# Designing a minibinder against a TACK group PD-(D/E)XK protein

The target was a PD-(D/E)XK endonuclease-like domain-containing protein from the TACK group.

Target sequence: MQLNFRLSYYSITTFLKCPKKFEYIYSIKPDKVLKQARAKEADWGVRVHEAIAQYYSWLLHAGNDIDDSLREAKIIDFFEQKRDPARDSEYDEFITTCCNNFIKYELKKRPKNTKIEAIEVECRNEYLTGRLDLVLSDRVIDWKTGKPMSFFDESLIVQGSIYLLLTGLPKVDFVFLRTGKVLTLTSPNTKLIQHVVDEIESKTEFEKRVSPLCRFCEYQLWCQFSDKVLWQL

Starting minibinder: MKVIRKGYNFTVKGKKVLIEANYDFEENKLYVTQFFDGLGSPSQIIDFDDVEEEEFEDYMKELVNDAVKFAKKFLKRHYGL

Predicted starting complex, target first:
Amino acid sequence: MQLNFRLSYYSITTFLKCPKKFEYIYSIKPDKVLKQARAKEADWGVRVHEAIAQYYSWLLHAGNDIDDSLREAKIIDFFEQKRDPARDSEYDEFITTCCNNFIKYELKKRPKNTKIEAIEVECRNEYLTGRLDLVLSDRVIDWKTGKPMSFFDESLIVQGSIYLLLTGLPKVDFVFLRTGKVLTLTSPNTKLIQHVVDEIESKTEFEKRVSPLCRFCEYQLWCQFSDKVLWQL
Amino acid sequence: MKVIRKGYNFTVKGKKVLIEANYDFEENKLYVTQFFDGLGSPSQIIDFDDVEEEEFEDYMKELVNDAVKFAKKFLKRHYGL
Repeated sequence: MQLNFRLSYYSITTFLKCPKKFEYIYSIKPDKVLKQARAKEADWGVRVHEAIAQYYSWLLHAGNDIDDSLREAKIIDFFEQKRDPARDSEYDEFITTCCNNFIKYELKKRPKNTKIEAIEVECRNEYLTGRLDLVLSDRVIDWKTGKPMSFFDESLIVQGSIYLLLTGLPKVDFVFLRTGKVLTLTSPNTKLIQHVVDEIESKTEFEKRVSPLCRFCEYQLWCQFSDKVLWQL
Repeated sequence: MKVIRKGYNFTVKGKKVLIEANYDFEENKLYVTQFFDGLGSPSQIIDFDDVEEEEFEDYMKELVNDAVKFAKKFLKRHYGL
């Protein structure tokens, strides 16, 4: 495939999971796809990302040397604004858990002598693009709000490598807000990224990779003769 | 200063894989590195502020098992090993 567009974390991980889905998105581009309902947890994550971005926007304008009590109170205020009585109790527990773990990270773990360089920013180079949650003077931070995952998941290595290559920064923190765990990546896997790029460029035909994920694929209509997709009906 | 070090070596079709895990009790941090013959490998730092010392060996086994699974999957996918 001729790459006349930049690759992202999403595009590379899509290719690794299913080359045929990658071809649908970036080459075939069908004009009609199945509309997929978002998972509840994906929408929940958007609310948490908003609260965190609001906090850092406030902190950036408030200046340096804000005491921990005021910072904690502001974090709580922005997270409380995301509560919704129309949602179920699991959502309120999620907001509480993420808030508490974000406070722990922000007040106890985040390096205090780092400058906030950007909040929710798009970065690009010749081959890559990404949207970064928080850029500090020495690292990128990415907030993970989904279910717990292995620290050695290939998608984390891909995402972190892209962010390090885009920014030239020495570190990426993945902050898992459901658990309070932090994973720091200190070097990109450049060979993995290059290998994926080379593989995409060399392909003229993209194979199907049938999996349980096919139940959620918006291209089921175009892939309707897949053995796994047919059983979902 | 107490440091626990674990090393895991295996060979897949002539490619040497080394996984080193070093836990520093003063920092409460786990340093994990993977070395692939001829491959770049990211270094990782995992913060263990909420893991008790008595739980450490079981948690280390789980993390290292996941690292081994990643290494095997990576070698198979990208090198046909």

None of these binders was made or assayed, so every structure and binding effect here is a prediction.

## The binder's helix

The first variant put methionine in place of Tyr59 and leucine in place of Phe70. Tyr59 had only grazed the target's Lys181, while Phe70 had rested against its Phe152, Glu154 and Ile157. The pair was predicted to diminish binding, and the starting design remained the running best. No reliable bound arrangement emerged. Leucine may have covered that largely nonpolar patch less well than a ring, but the swaps could not be judged separately.

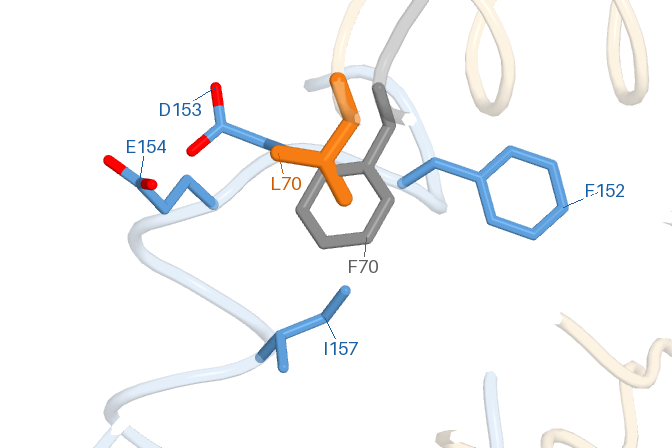
Leucine in place of Phe70 near the target's Phe152, Asp153, Glu154 and Ile157, with the old side chain gray, the new one orange and target residues blue. Only one of the repeated predictions is pictured each time, with dashes for its possible hydrogen bonds; a bond that most other predictions lack is treated as absent in the text.

Next came lysine in place of Leu63, which had leaned on the target's Phe151. This was expected to hurt, and it was dropped. Again the complex could not be modelled with confidence. A charged amine was probably a poor substitute for a greasy side chain beside an aromatic ring.

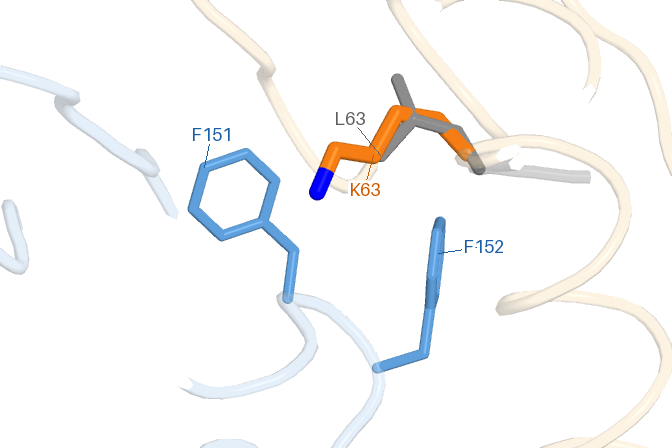
Lysine in place of Leu63, overlaid on the earlier design's pose, with the target's Phe151 and Phe152.

## The edge strand and its surroundings

Pro42, in the binder strand that paired with the target's, had touched target residues Ile157, Leu185 and Asn189. Histidine in its place was predicted to boost binding greatly and gave the new running best. His42 lay against Ile157 and Asn189 and hydrogen-bonded to the latter. Nearby, the binder's Leu39 gained a backbone hydrogen bond to Asn189 and contact with the target's His195, while the binder's Gln44 bonded to the backbone of target Phe151. A compact polar ring plausibly suited this mixed surface, and removing proline may have helped the strand settle.

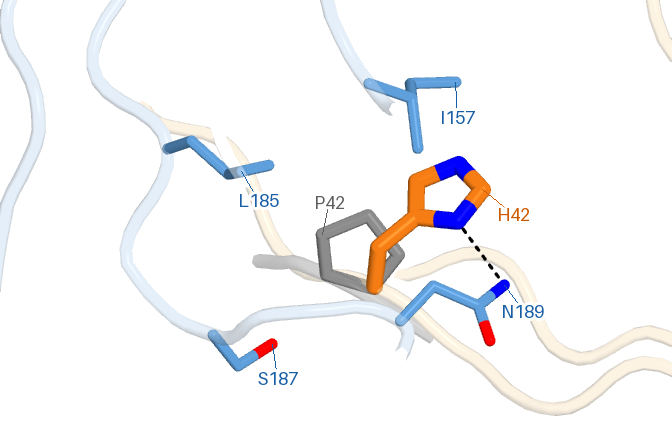
Histidine in place of Pro42, with the target's Ile157, Leu185, Ser187 and Asn189.

Tyrosine then went in place of Asp49, a loop residue that had formed a salt bridge with the target's Lys109. The swap was predicted to be neutral and was not kept. Tyr49 lay against the target's Lys109 and Gly180 and hydrogen-bonded to the Gly180 backbone, perhaps roughly repaying the lost charge pair.

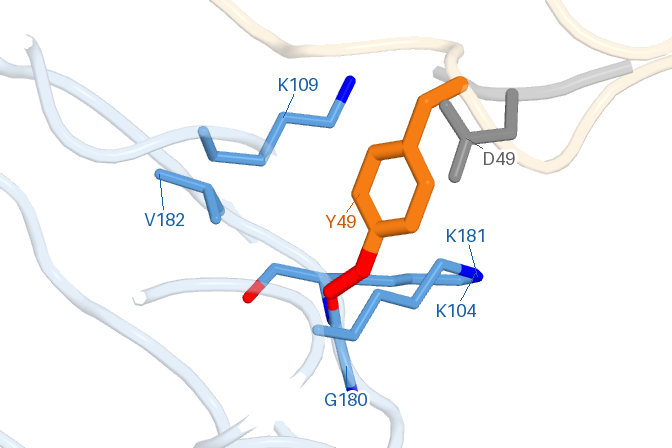
Tyrosine in place of Asp49, with the target's Lys104, Lys109, Gly180, Lys181 and Val182.

Another variant had alanine in place of Val32, a residue on a neighbouring strand that just brushed the target's Phe152. The calculation disfavored it, so valine stayed. Ala32 made no lasting contact with the target. Even that light touch may have mattered, or valine, a good strand former, may have supported the binder's own fold.

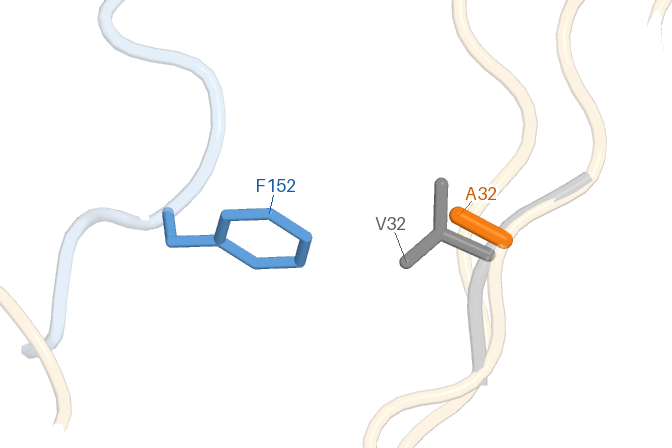
Alanine in place of Val32, beside the target's Phe152.

Tyrosine in place of His42 was combined with tryptophan in place of Asp49. His42 had contacted the target's Ile157 and Asn189, and Asp49 had paired with its Lys109. The variant was expected to reduce affinity sharply and was discarded. Tyr42 touched the target's Ile157 and Leu185 but lost the hydrogen bond to Asn189, while Trp49 lay along target Lys104 and Lys109. Since position 49 had already tolerated an aromatic residue, position 42 was the likelier cause, though tryptophan was never tried alone.

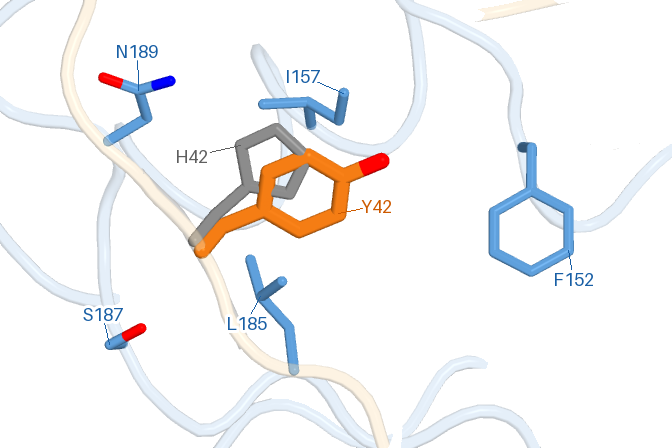
Tyrosine in place of His42, with the target's Phe152, Ile157, Leu185, Ser187 and Asn189.

The next variant carried glutamate in place of Lys13 and phenylalanine in place of Gln44. Lys13 had no persistent target contact; Gln44 had touched the target's Leu183 and bonded to its Phe151 backbone. The combination was predicted to be beneficial and became the running best. Glu13 stayed clear of the target, whereas Phe44 nestled among target residues Phe152, Ile157, Leu183 and Leu185. Filling that hydrophobic patch plausibly outweighed the lost hydrogen bond, although the charge reversal could also have contributed.

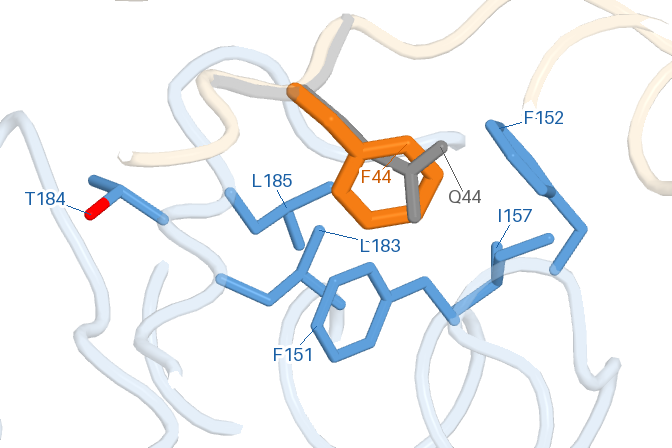
Phenylalanine in place of Gln44, with the target's Phe151, Phe152, Ile157, Leu183, Thr184 and Leu185.

Leucine in place of Gly40 came together with asparagine in place of His42. Gly40 had skimmed the target's Asn189 and Lys191, and His42 still contacted Ile157 and Asn189. The calculation strongly disfavored the pair, and neither swap was retained. Leu40 met Asn189, and Asn42 preserved both the Ile157 contact and the hydrogen bond to Asn189. However, the binder's Leu39 lost its hold on target Asn189 and His195, and its Ile46 left Phe152. Gains farther along, between binder Asp47 and target Val182 and between binder Asp49 and target Lys109, apparently did not compensate. Losing either glycine's flexibility or histidine's ring could have been responsible, so keeping that hydrogen bond was no guarantee.

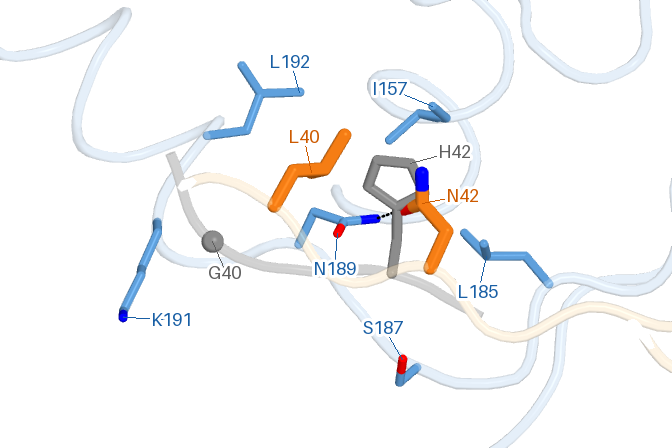
Asparagine in place of His42 and leucine in place of Gly40, with the target's Ile157, Leu185, Ser187, Asn189, Lys191 and Leu192.

## Positions away from the target

Serine in place of Asn9 and aspartate in place of Asn65 changed residues that had not consistently touched the target. Predicted binding was essentially unchanged, and the running best stood. Neither new side chain engaged the target, which fitted that outcome.

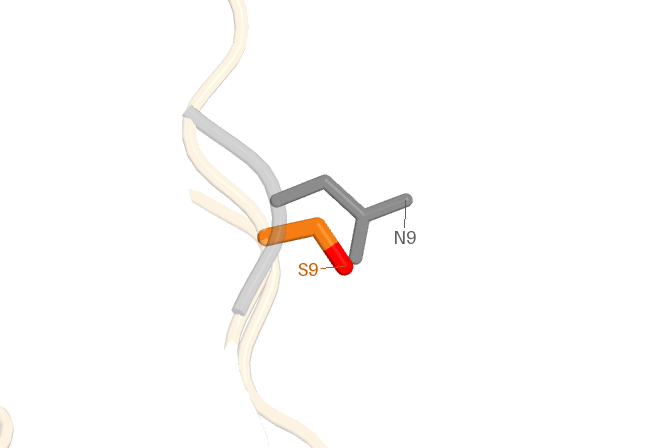
Serine in place of Asn9, with no target residue near enough to draw.

Aspartate in place of Lys6 and glutamate in place of Lys15 likewise altered residues without stable target contacts. This variant was expected to enhance affinity substantially and took over as the running best. Neither acid made a steady contact either. Elsewhere, the binder's Ser43 gained backbone pairing with target Ser187 and its Asp66 met target Ser150, while binder Phe44 and Ile46 lost contact with target Ile157 and Leu183, respectively. These shifts did not readily explain so large a gain. A more negative binder might have suited the lysines around the target site, but that remained a guess.

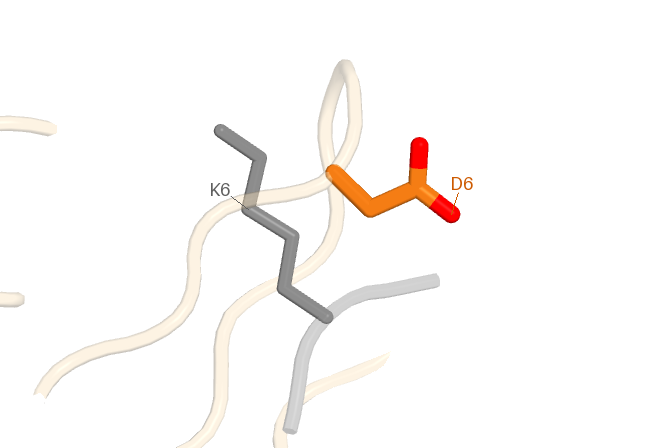
Aspartate in place of Lys6, with the old binder overlaid on the new pose and no target residue close enough to show.

## The strands and helix facing Phe152, Lys109 and Glu154 of the target

Isoleucine was tried in place of Gln34, which had only lightly touched the target's Phe152 and Ile157. The swap was expected neither to help nor to hurt and was set aside. Ile34 sat against Phe152, but the binder's Ile46 lost that same contact and His42 lost its hydrogen bond to target Asn189. The gain and losses may have cancelled.

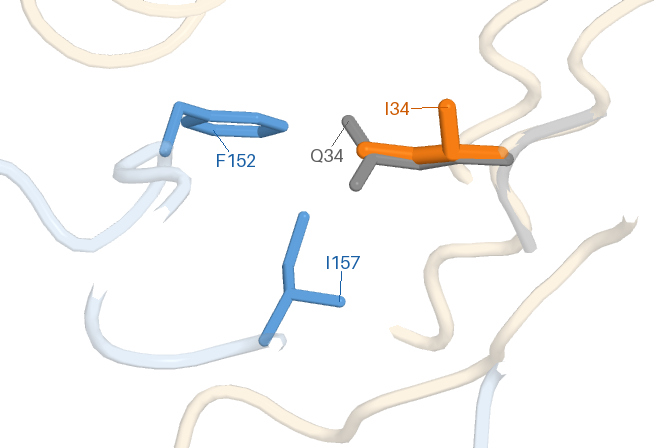
Isoleucine in place of Gln34, with the target's Phe152 and Ile157.

Asp47 had formed a salt bridge with the target's Lys109, and had both touched its Val182 and paired with that residue's backbone. Phenylalanine in its place was predicted to be neutral, so aspartate remained. Phe47 lay across target Val182 and Thr184 without the salt bridge or backbone pairing. The binder's Val32 also left target Phe152, and its Phe70 left target Asp153. New nonpolar contact seemed to offset what was given up.

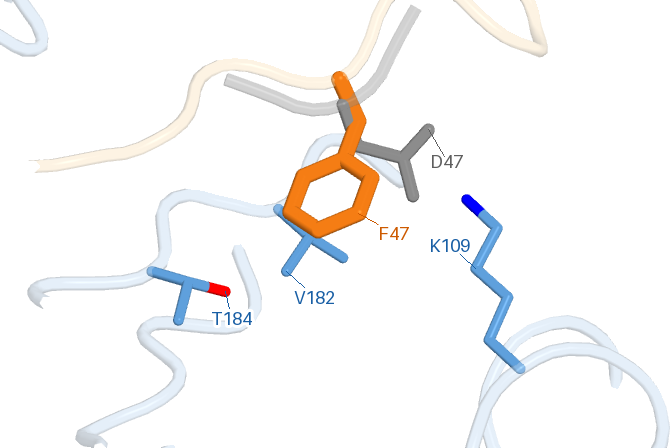
Phenylalanine in place of Asp47, with the target's Lys109, Val182 and Thr184.

Valine went in place of both Ser43 and Ile46. Ser43 had made backbone hydrogen bonds with the target's Thr186 and Ser187, and Ile46 had touched its Phe151 and Phe152. The calculation showed no real preference, and the running best was unchanged. Val43 kept most of the bonding, though not the backbone pairing with Ser187. Val46 reached only Phe151, and binder Phe70 lost target Asp153. Bonds made through the backbone probably left some freedom of side chain at position 43.

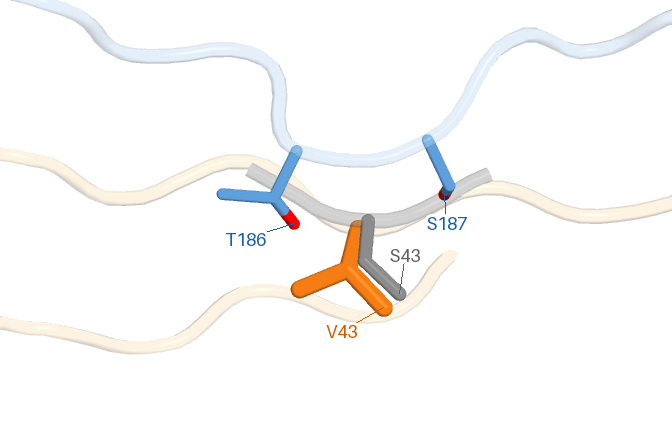
Valine in place of Ser43, with the target's Thr186 and Ser187.

Glutamate in place of Asp47 was paired with glutamine in place of Arg77. Asp47 had engaged the target's Lys109 and Val182, while Arg77 had touched its Leu16 and formed a salt bridge with its Glu154. Affinity was expected to stay about level, and the swaps were not adopted. Glu47 kept the salt bridge and Val182 contact but lost the backbone pairing. Gln77 hydrogen-bonded to the target's Leu16 backbone and Arg209, which may have stood in for the charge pair.

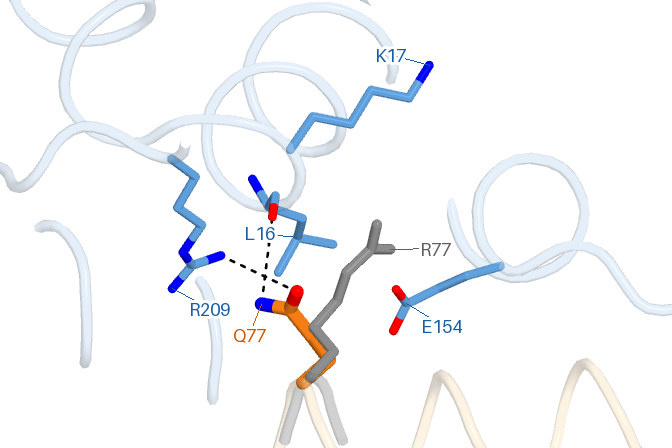
Glutamine in place of Arg77, with the target's Leu16, Lys17, Glu154 and Arg209.

Tryptophan in place of Gln34 was tried with lysine in place of Asp47. Gln34 had grazed the target's Phe152 and Ile157, and Asp47 had held its Lys109 and Val182. The variant was predicted to be deleterious and was left behind. Trp34 pressed against Phe152 and Ile157, but Lys47 scarcely reached Lys109 or Val182. Binder Ser43 lost its backbone pairing with target Ser187, and binder Ile46 lost Phe152. The binder's Arg77 traded target Glu154 for Glu199 and Arg209, and its Asp66 bonded to target Ser150. Repulsion between the lysines or crowding by tryptophan could each have explained the result.

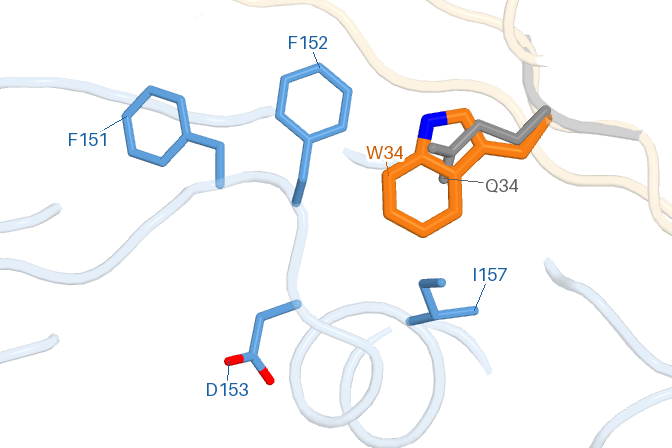
Tryptophan in place of Gln34, with the target's Phe151, Phe152, Asp153 and Ile157.

## The whole interface

The best design overall carried Asp6, Glu13, Glu15, His42 and Phe44. It had a confidently modelled interface and was predicted to bind far better than the start.

Final sequence: MKVIRDGYNFTVEGEKVLIEANYDFEENKLYVTQFFDGLGSHSFIIDFDDVEEEEFEDYMKELVNDAVKFAKKFLKRHYGL

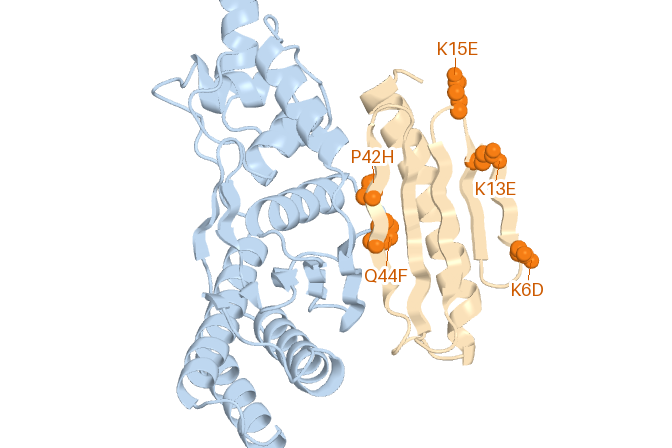
The final complex, with the target pale blue, the binder pale orange and the side chains that differ from the start as orange spheres.

The predictions favored a binder strand, around positions 43 to 47, paired with the target's backbone from Val182 to Ser187. They favored histidine at binder position 42, beside the target's Ile157 and Asn189, and variants replacing it with tyrosine or asparagine fared much worse, though each included another swap. They also favored hydrophobic cover for the target's Phe152 and its neighbours, supplied by binder Val32, Phe44, Ile46, Leu63 and Phe70. Acids in place of the binder's outlying lysines at 6, 13 and 15 belonged to favored variants, for uncertain reasons.

Individual salt bridges looked replaceable: binder position 47 tolerated an acid or phenylalanine, 49 tolerated tyrosine, and 77 tolerated glutamine. The calculations argued against lysine at 63 and alanine at 32. With less certainty, because the swaps came in pairs, they also argued against giving up the rings at 59 and 70, adding bulk at 40, and placing tryptophan at 34 or a positive charge at 47, opposite the target's Lys109.